# Mutating a nanobody against a DUF736 protein

The target is a DUF736 domain-containing protein from Maricaulaceae.

Target sequence: MSKIGNLKPTGPGDFWSDLRGDIRTLSFKANIRIAAISDPSANPDAPTHRVYVRDAEGEMMELGGAWKRDINRGPNAGDQFLSVTLDDPSFPHPLNFAVFKDGDVASATWRRRQEQSA

Starting nanobody, numbered sequentially like the target: QVQLVESGGGLVQPGGSLRLSCAASGSDSIPSIMGWYRQAPGKQRELVAHIFLEHNARYADSVKGRFTISRDNAKNTVYLQMNSLKPEDTAVYYCNEVAYYADDDDYYDLYGDTSWGQGTQVTVSS

Modelled complex:
């Protein structure tokens, strides 16, 4: 799993309410904001956050969504993370990554998908 | 295949200090939890400390305030600084890594594979 970015909590909410930072891969670099949806859908498959990217004119445009999830296994079971999806017509595929808390900041991590070993 | 190699064990007097190191090789997993377990003769292996990423450390109650876990991700190495050692800390100390994976579109669940080192003996005796 590769680290592709760093985010910090901003504003008065909890750690997951408003995160800002940068994402960088070999071909993609963006200043992003991940913001909790204040009136979330009752649908459990609906995103819990919207993801915005700063465009060339400096305006924030919505480029994706995120889902706050629980870690279900291992010594950190019960901790939370964000599952993030960004997509754009210029992407050959959606960009999927996870955001984990690391002390007072967050790390965006990417890993090529692997088959479950159980 | 992850391989974990512990070092830094030995014999020390009560109140003394030791620093354990565990180097991981063959691991490409980030994030992962690295940590230390210990097993005294005739007892079950128990958690001592673990750390997720660089800053999320957790400790067994019996070692809080005396032991400090830290991690150097650039070297794939975890450290355990053991201070104010007591005879009851005598055990074989095992390095452990739990690597997290997503399965398919499975950022909804993360799965962990577990690896263990060979162990290093810590003996606290006068």
């Amino acid at each position: 799993m590769s680290k592709i970015g760093n985010l910090k909590p901003t504003g008065p909410g909890d750690f997951w309410s408003d995160l800002r930072g940068d994402i960088r891969t070999l071909s993609f670099k963006a200043n992003i904001r991940i913001a909790a949806i204040s009136d979330p859908s009752a649908n459990p498959d609906a995103p819990t956050h919207r993801v915005y990217v700063r465009d060339a004119e400096g305006e924030m445009m919505e480029l994706g969504g995120a889902w706050k999830r629980d870690i279900n296994r291992g010594p950190n079971a019960g901790d939370q993370f964000l599952s993030v999806t960004l997509d754009d017509p210029s992407f050959p595929h959606p960009l999927n990554f996870a955001v984990f808390k690391d002390g007072d900041v967050a790390s965006a991590t990417w890993r090529r998908r692997q088959e479950q070993s159980a | 295949q992850v391989q974990l190699v512990e070092s830094g064990g030995g014999l020390v007097q009560p109140g003394g200090s030791l620093r354990l190191s565990c180097a991981a090789s063959g691991s490409d997993s980030i994030p992962s939890i690295m940590g230390w377990y210990r097993q005294a003769p005739g007892k079950q292996r128990e958690l001592v400390a673990h750390i997720f990423l660089e800053h999320n450390a957790r400790y067994a109650d019996s070692v809080k305030g005396r032991f400090t876990i830290s991690r150097d991700n650039a070297k794939n190495t975890v450290y355990l600084q053991m201070n104010s050692l007591k005879p009851e800390d005598t055990a074989v100390y095992y390095c452990n890594e739990v690597a997290y994976y997503a399965d398919d579109d499975d950022y909804y669940d993360l799965y962990g594979d577990t690896s263990w080192g060979q162990g290093t003996q810590v003996t606290v005796s006068s």

The structures and binding effects below may be plausible, but they are computed, not measured.

## 1. L53Y

In the binder's CDR2, L53 rests against the target's F100 and D102. What happens when L53Y puts an aromatic ring there?

The mutant underperforms the starting design in silico by a wide margin and is discarded. It cannot be placed reliably on the target, perhaps because tyrosine is too bulky for the space leucine fills.

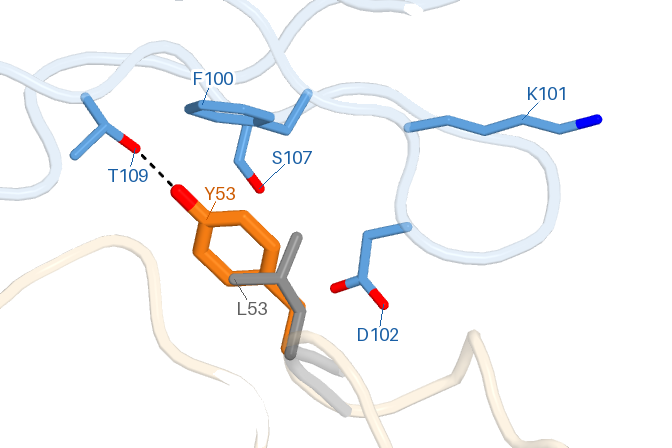
L53Y near the target's F100, K101 and D102, with the old side chain gray, the new one orange and target residues blue. In every panel, a dashed line is a polar contact in that particular model; a bond that most other predictions lack is treated as absent in the text.

## 2. Y100F, Y101H, D104R and Y107F

In CDR3, Y100 grazes the target's R73–N76 loop and R111, Y101 leans on R111, D104 brushes R113 and Y107 lies against A98. How do these four mutations fare together?

Predicted affinity is lower, so the starting design stays. The binder's F100 meets target I71 and its F107 spreads across N96–A98 and R111, but its H101 hardly reaches R111 and its R104 finds no lasting partner. The salt bridge from binder D28 to R111 also disappears. Weaker engagement of that arginine may contribute, though no mutation can be singled out.

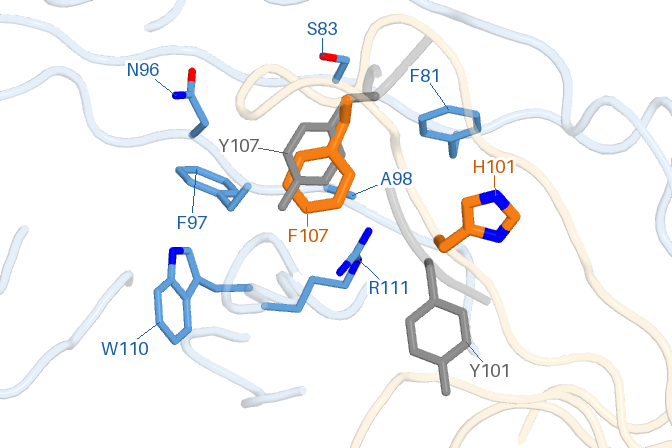
Y107F and Y101H near the target's N96, F97, A98 and R111.

## 3. S29E, F52L, Y107R and L110S

The binder's S29, in CDR1, skims target M1. Its F52, in CDR2, and L110, in CDR3, both contact target F100, with L110 also reaching I71, while its Y107 sits on A98. What does this combination do?

It makes a poorer predicted binder, with no dependable bound structure, and is dropped. Shrinking two side chains around target F100 could cost hydrophobic burial, but the new charges are suspects too.

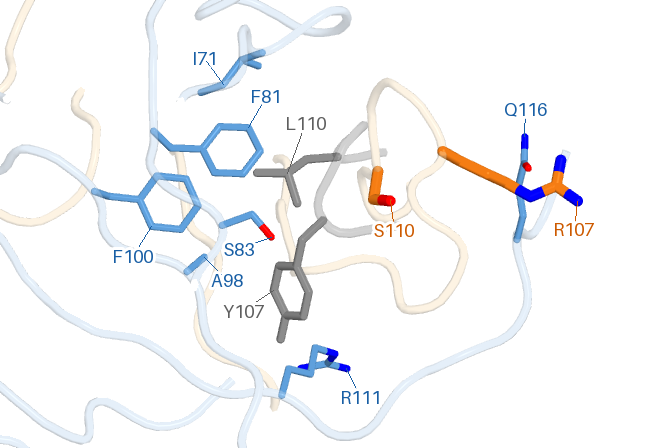
Y107R and L110S, overlaid on the earlier pose, near the target's I71, F81, A98 and F100.

## 4. Y107F

The binder's Y107 contacts target A98. What comes of removing only its hydroxyl?

Predicted affinity is essentially unchanged, and the starting design remains the running best. The ring now lies against target N96, and binder D28 loses its salt bridge to R111. The hydroxyl appears dispensable.

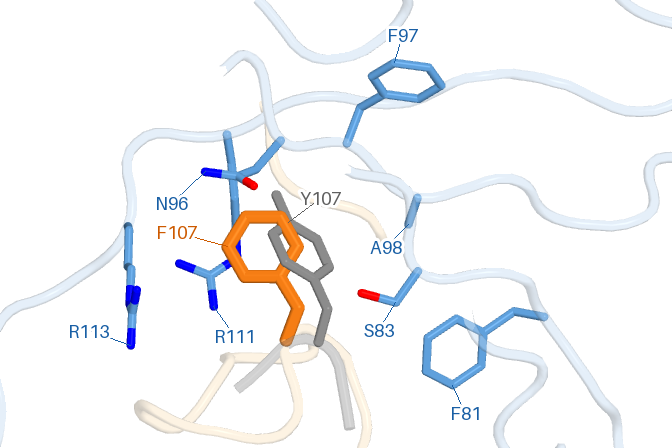
Y107F near the target's N96, F97, A98 and R111.

## 5. F52I, Y100F, D104G and Y108F

The binder's F52 touches target F100 and its Y108, in CDR3, touches R69, while its Y100 and D104 only brush the R73–N76 loop, R111 and R113. How does the interface respond to changing all four?

This mutant is a far poorer predicted binder and is set aside. No trustworthy complex emerges. Losing the ring at binder position 52 or loosening CDR3 with glycine might be responsible, but the effects cannot be separated.

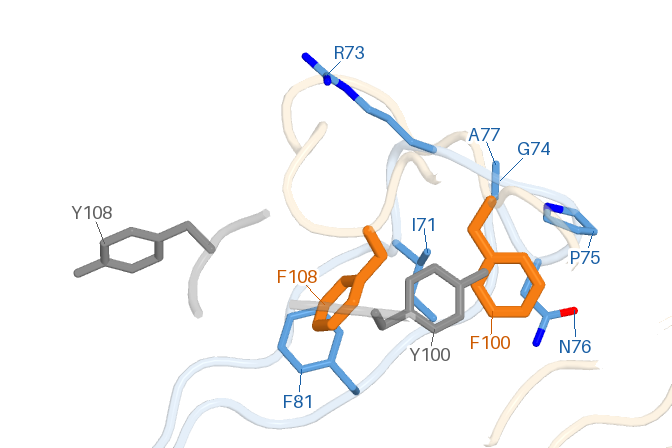
Y100F and Y108F, overlaid on the earlier pose, near the target's I71, R73–A77 and F81.

## 6. I33T, Y107F, Y108W and G112A

The binder's I33, in CDR1, lies against target P75 and N76. In CDR3, Y107 meets A98, Y108 meets R69 and G112 has no consistent partner. Where do these mutations lead?

The mutant outperforms the starting design in silico and becomes the running best, carrying all four forward. Binder T33 keeps P75 and hydrogen-bonds to N76, as binder Y100 now does too. The binder's W108 covers W67 and R69 and adds a backbone hydrogen bond to R69, its F107 reaches M1, F97, A98, W110 and R111, and its A112 grazes R73 and G74. Hydrogen bonding and broader aromatic contact plausibly help, though the credit cannot be divided.

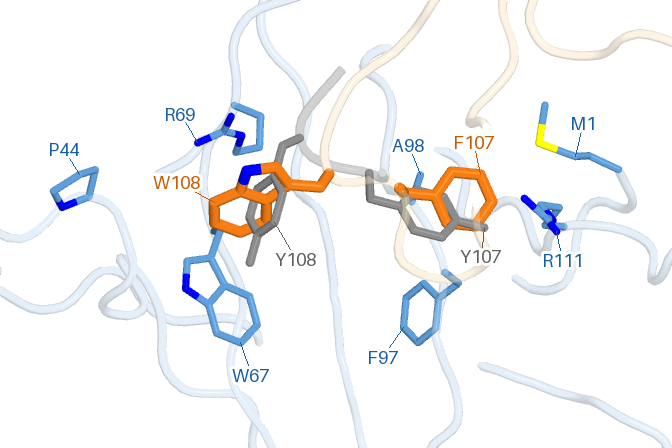
Y107F and Y108W near the target's W67, R69, F97 and A98.

## 7. P31D

In CDR1, P31 nestles against the target's M1 and F100. How does an aspartate do there?

Predicted affinity is lower, and the mutation is not kept. Binder D31 forms a salt bridge with target R111, but that apparently does not repay the loss of nonpolar contact with F100 and M1.

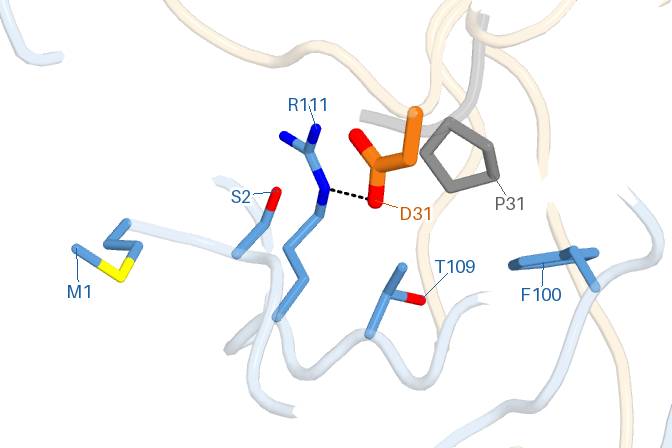
P31D near the target's M1, F100 and R111.

## 8. P31D, F52N, N56Q and D106N

The binder's P31 contacts target M1 and F100, and its F52 contacts N76 and F100. Its N56, in CDR2, touches D102 and hydrogen-bonds to the backbone of K101 and G103, while its D106, in CDR3, makes a backbone hydrogen bond to S83. What follows from replacing them together?

The mutant underperforms badly in silico, yields no reliable pose and is abandoned. P31D is already unfavorable alone, and F52N may compound it by taking more nonpolar surface from target F100.

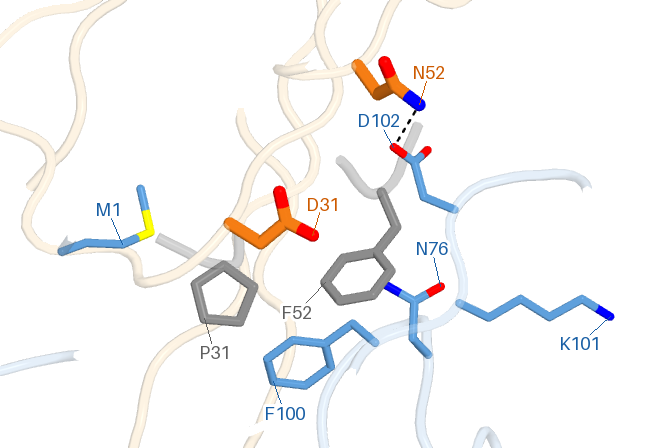
P31D and F52N near the target's M1, N76 and F100.

## 9. W108F

The binder's W108 covers target W67 and R69, with a backbone hydrogen bond to R69. What difference does a smaller ring make?

The mutant performs about equally in silico, and the running best keeps tryptophan. Phenylalanine gives up packing against R69 but retains W67 and the hydrogen bond, suggesting that either ring suffices.

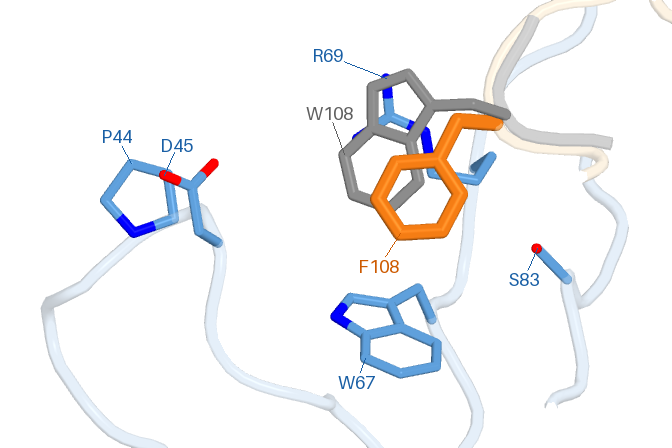
W108F near the target's W67 and R69.

## 10. Y111D

In CDR3, Y111 lies along the target's R73. What if a negative charge replaces the ring?

Predicted affinity holds level, so tyrosine stays. Binder D111 forms a salt bridge with R73, and binder D103 gains one with R113. On an exposed loop, such pairing may only offset the lost packing and the cost of shedding water.

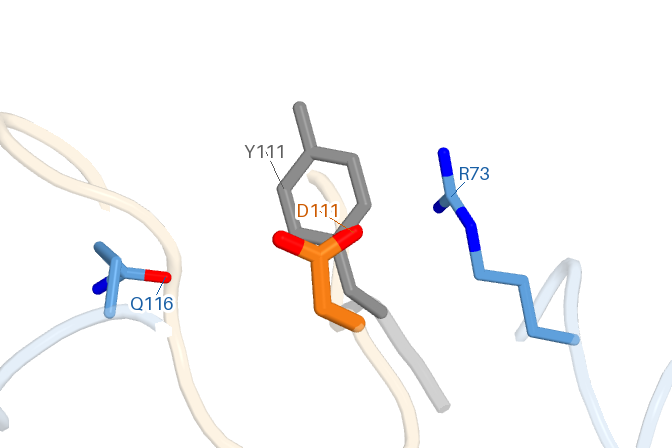
Y111D near the target's R73 and Q116.

## 11. Y111K

The same binder Y111, against target R73, now becomes lysine. How does a positive charge compare?

The mutant is a comparable predicted binder and does not displace the running best. The lysine lies against R73 despite their like charges. With ring, acid and base all tolerated, this position probably contributes little.

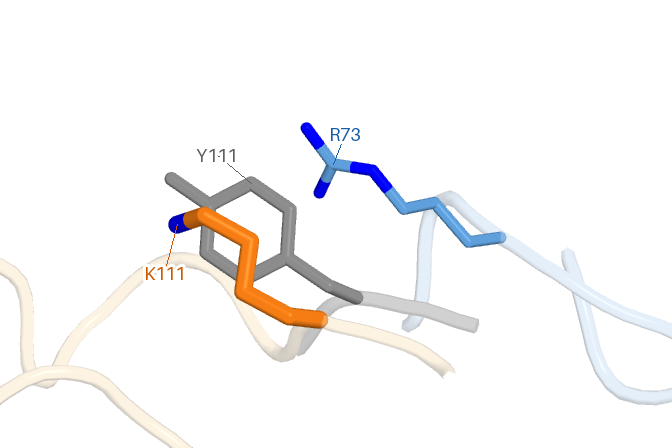
Y111K beside the target's R73.

## 12. P31V

The binder's P31 still touches target M1 and F100. What does valine bring?

Predicted affinity is higher, and P31V joins the running best. Valine keeps the contact with target F100, while binder I30 settles onto F100 and T109 and binder L53 reaches M1. Unlike aspartate, valine preserves the nonpolar surface, and removing proline's constraint may let CDR1 fit more closely.

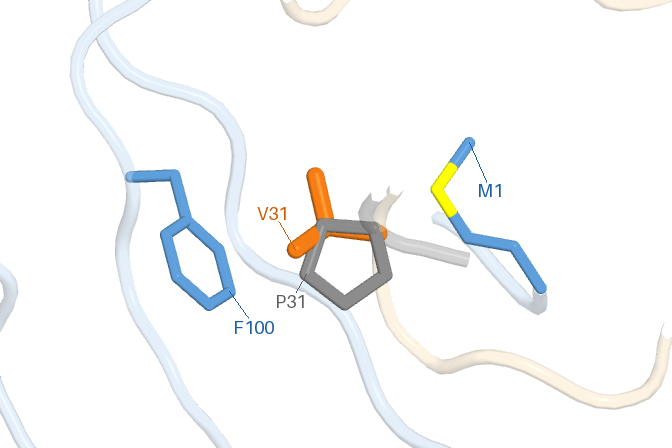
P31V near the target's M1 and F100.

## 13. D28F, I30A, Y100E and D104R

In CDR1, D28 forms a salt bridge with target R111 and touches Q114, while I30 contacts F100, T109 and R111. In CDR3, Y100 lies on I71 and hydrogen-bonds to R73 and N76, and D104 skims R113. What is the effect of mutating all four?

Predicted affinity is much lower, with no credible pose, and none is retained. The mutant removes packing in both loops and takes acids away from the target's arginines, any of which could matter.

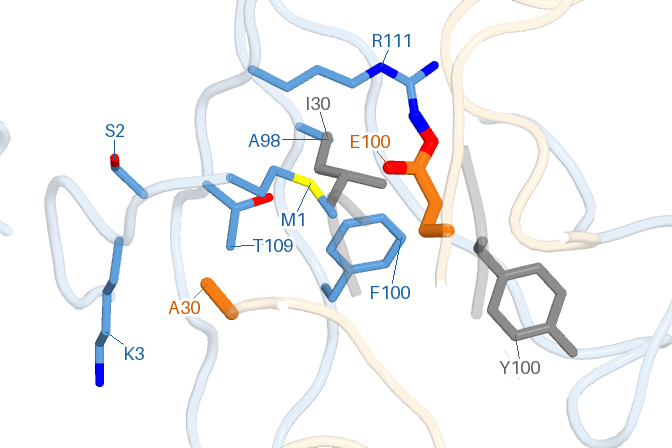
Y100E and I30A, with target residues including A98, F100, T109 and R111.

## 14. A102D

The binder's A102, in CDR3, only just reaches target R113 and Q114. How does aspartate fare here?

The mutant is a better predicted binder and takes over as the running best. The new aspartate forms salt bridges with target R111 and R113, while binder S29 and I30 gain backbone hydrogen bonds to M1 and T109. Unlike P31D, this mutation supplies charge with almost no packing to sacrifice, which likely explains the gain.

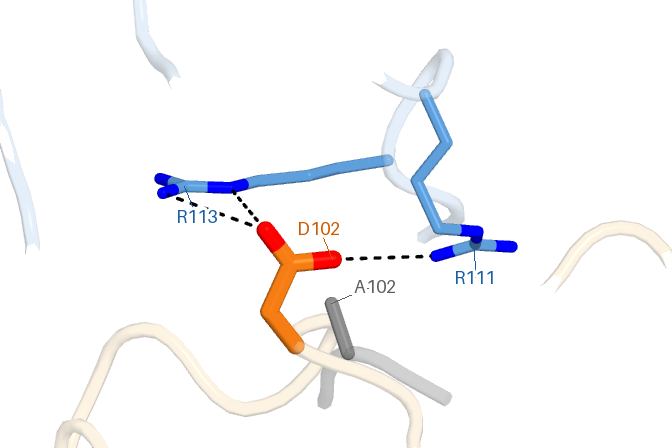
A102D near the target's R111 and R113.

## 15. I30T

The binder's I30 contacts target A98, F100, T109, W110 and R111, with a backbone hydrogen bond to T109. What changes with threonine?

It underperforms in silico, so isoleucine stays. Threonine touches only target S2, and binder D28 and S29 lose their backbone hydrogen bonds. The smaller, more polar side chain seems unable to hold CDR1 on this patch.

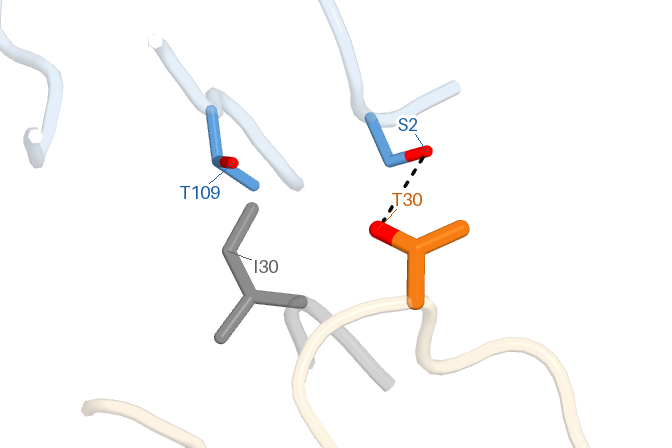
I30T near the target's S2 and T109, with the earlier binder overlaid on the new pose.

## 16. Y100L

The binder's Y100 lies against target I71, R73 and N76, hydrogen-bonding to the latter two. How does leucine compare?

This mutant is a poorer predicted binder and is not adopted. Leucine keeps only I71, and binder D103 loses its links to R111 and Q114. Tyrosine's reach and hydrogen bonding probably suit this polar loop better.

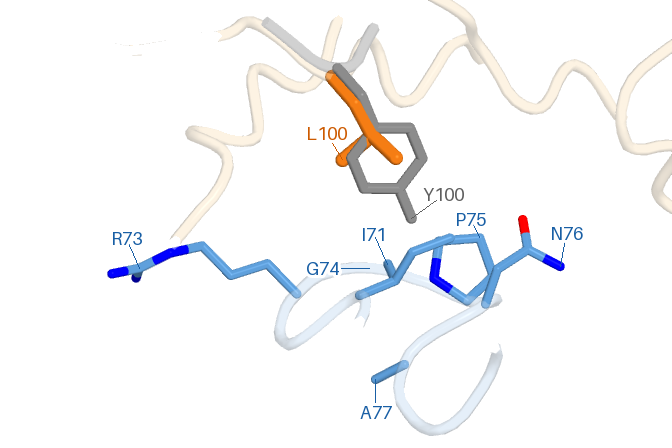
Y100L near the target's I71 and R73–A77.

## What the predictions favor

The best design overall is mutant 14, which carries P31V, I33T, A102D, Y107F, Y108W and G112A. It has a confidently modelled interface and far outperforms the starting design in silico.

Its sequence: QVQLVESGGGLVQPGGSLRLSCAASGSDSIVSTMGWYRQAPGKQRELVAHIFLEHNARYADSVKGRFTISRDNAKNTVYLQMNSLKPEDTAVYYCNEVAYYDDDDDFWDLYADTSWGQGTQVTVSS

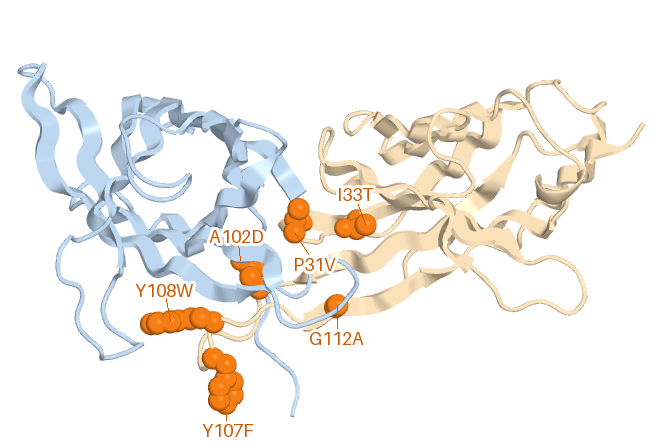
The final complex, with the target pale blue, the binder pale orange and side chains that differ from the start as orange spheres.

The predictions favor nonpolar side chains around the target's F100, supplied by binder I30, V31, F52 and L110. At the target's R73–N76 loop they favor hydrogen bonding from binder Y100 and possibly T33. The target's R111 and R113 suit nearby acids, most clearly at binder position 102. Binder residues 54–56 hydrogen-bond to the target's K101–G103 stretch, and either tryptophan or phenylalanine at binder position 108 covers target W67. Binder position 111 tolerates very different side chains.

The predictions argue against tyrosine at binder position 53, threonine at 30, leucine at 100 and aspartate at 31, where a salt bridge comes at the expense of hydrophobic contact.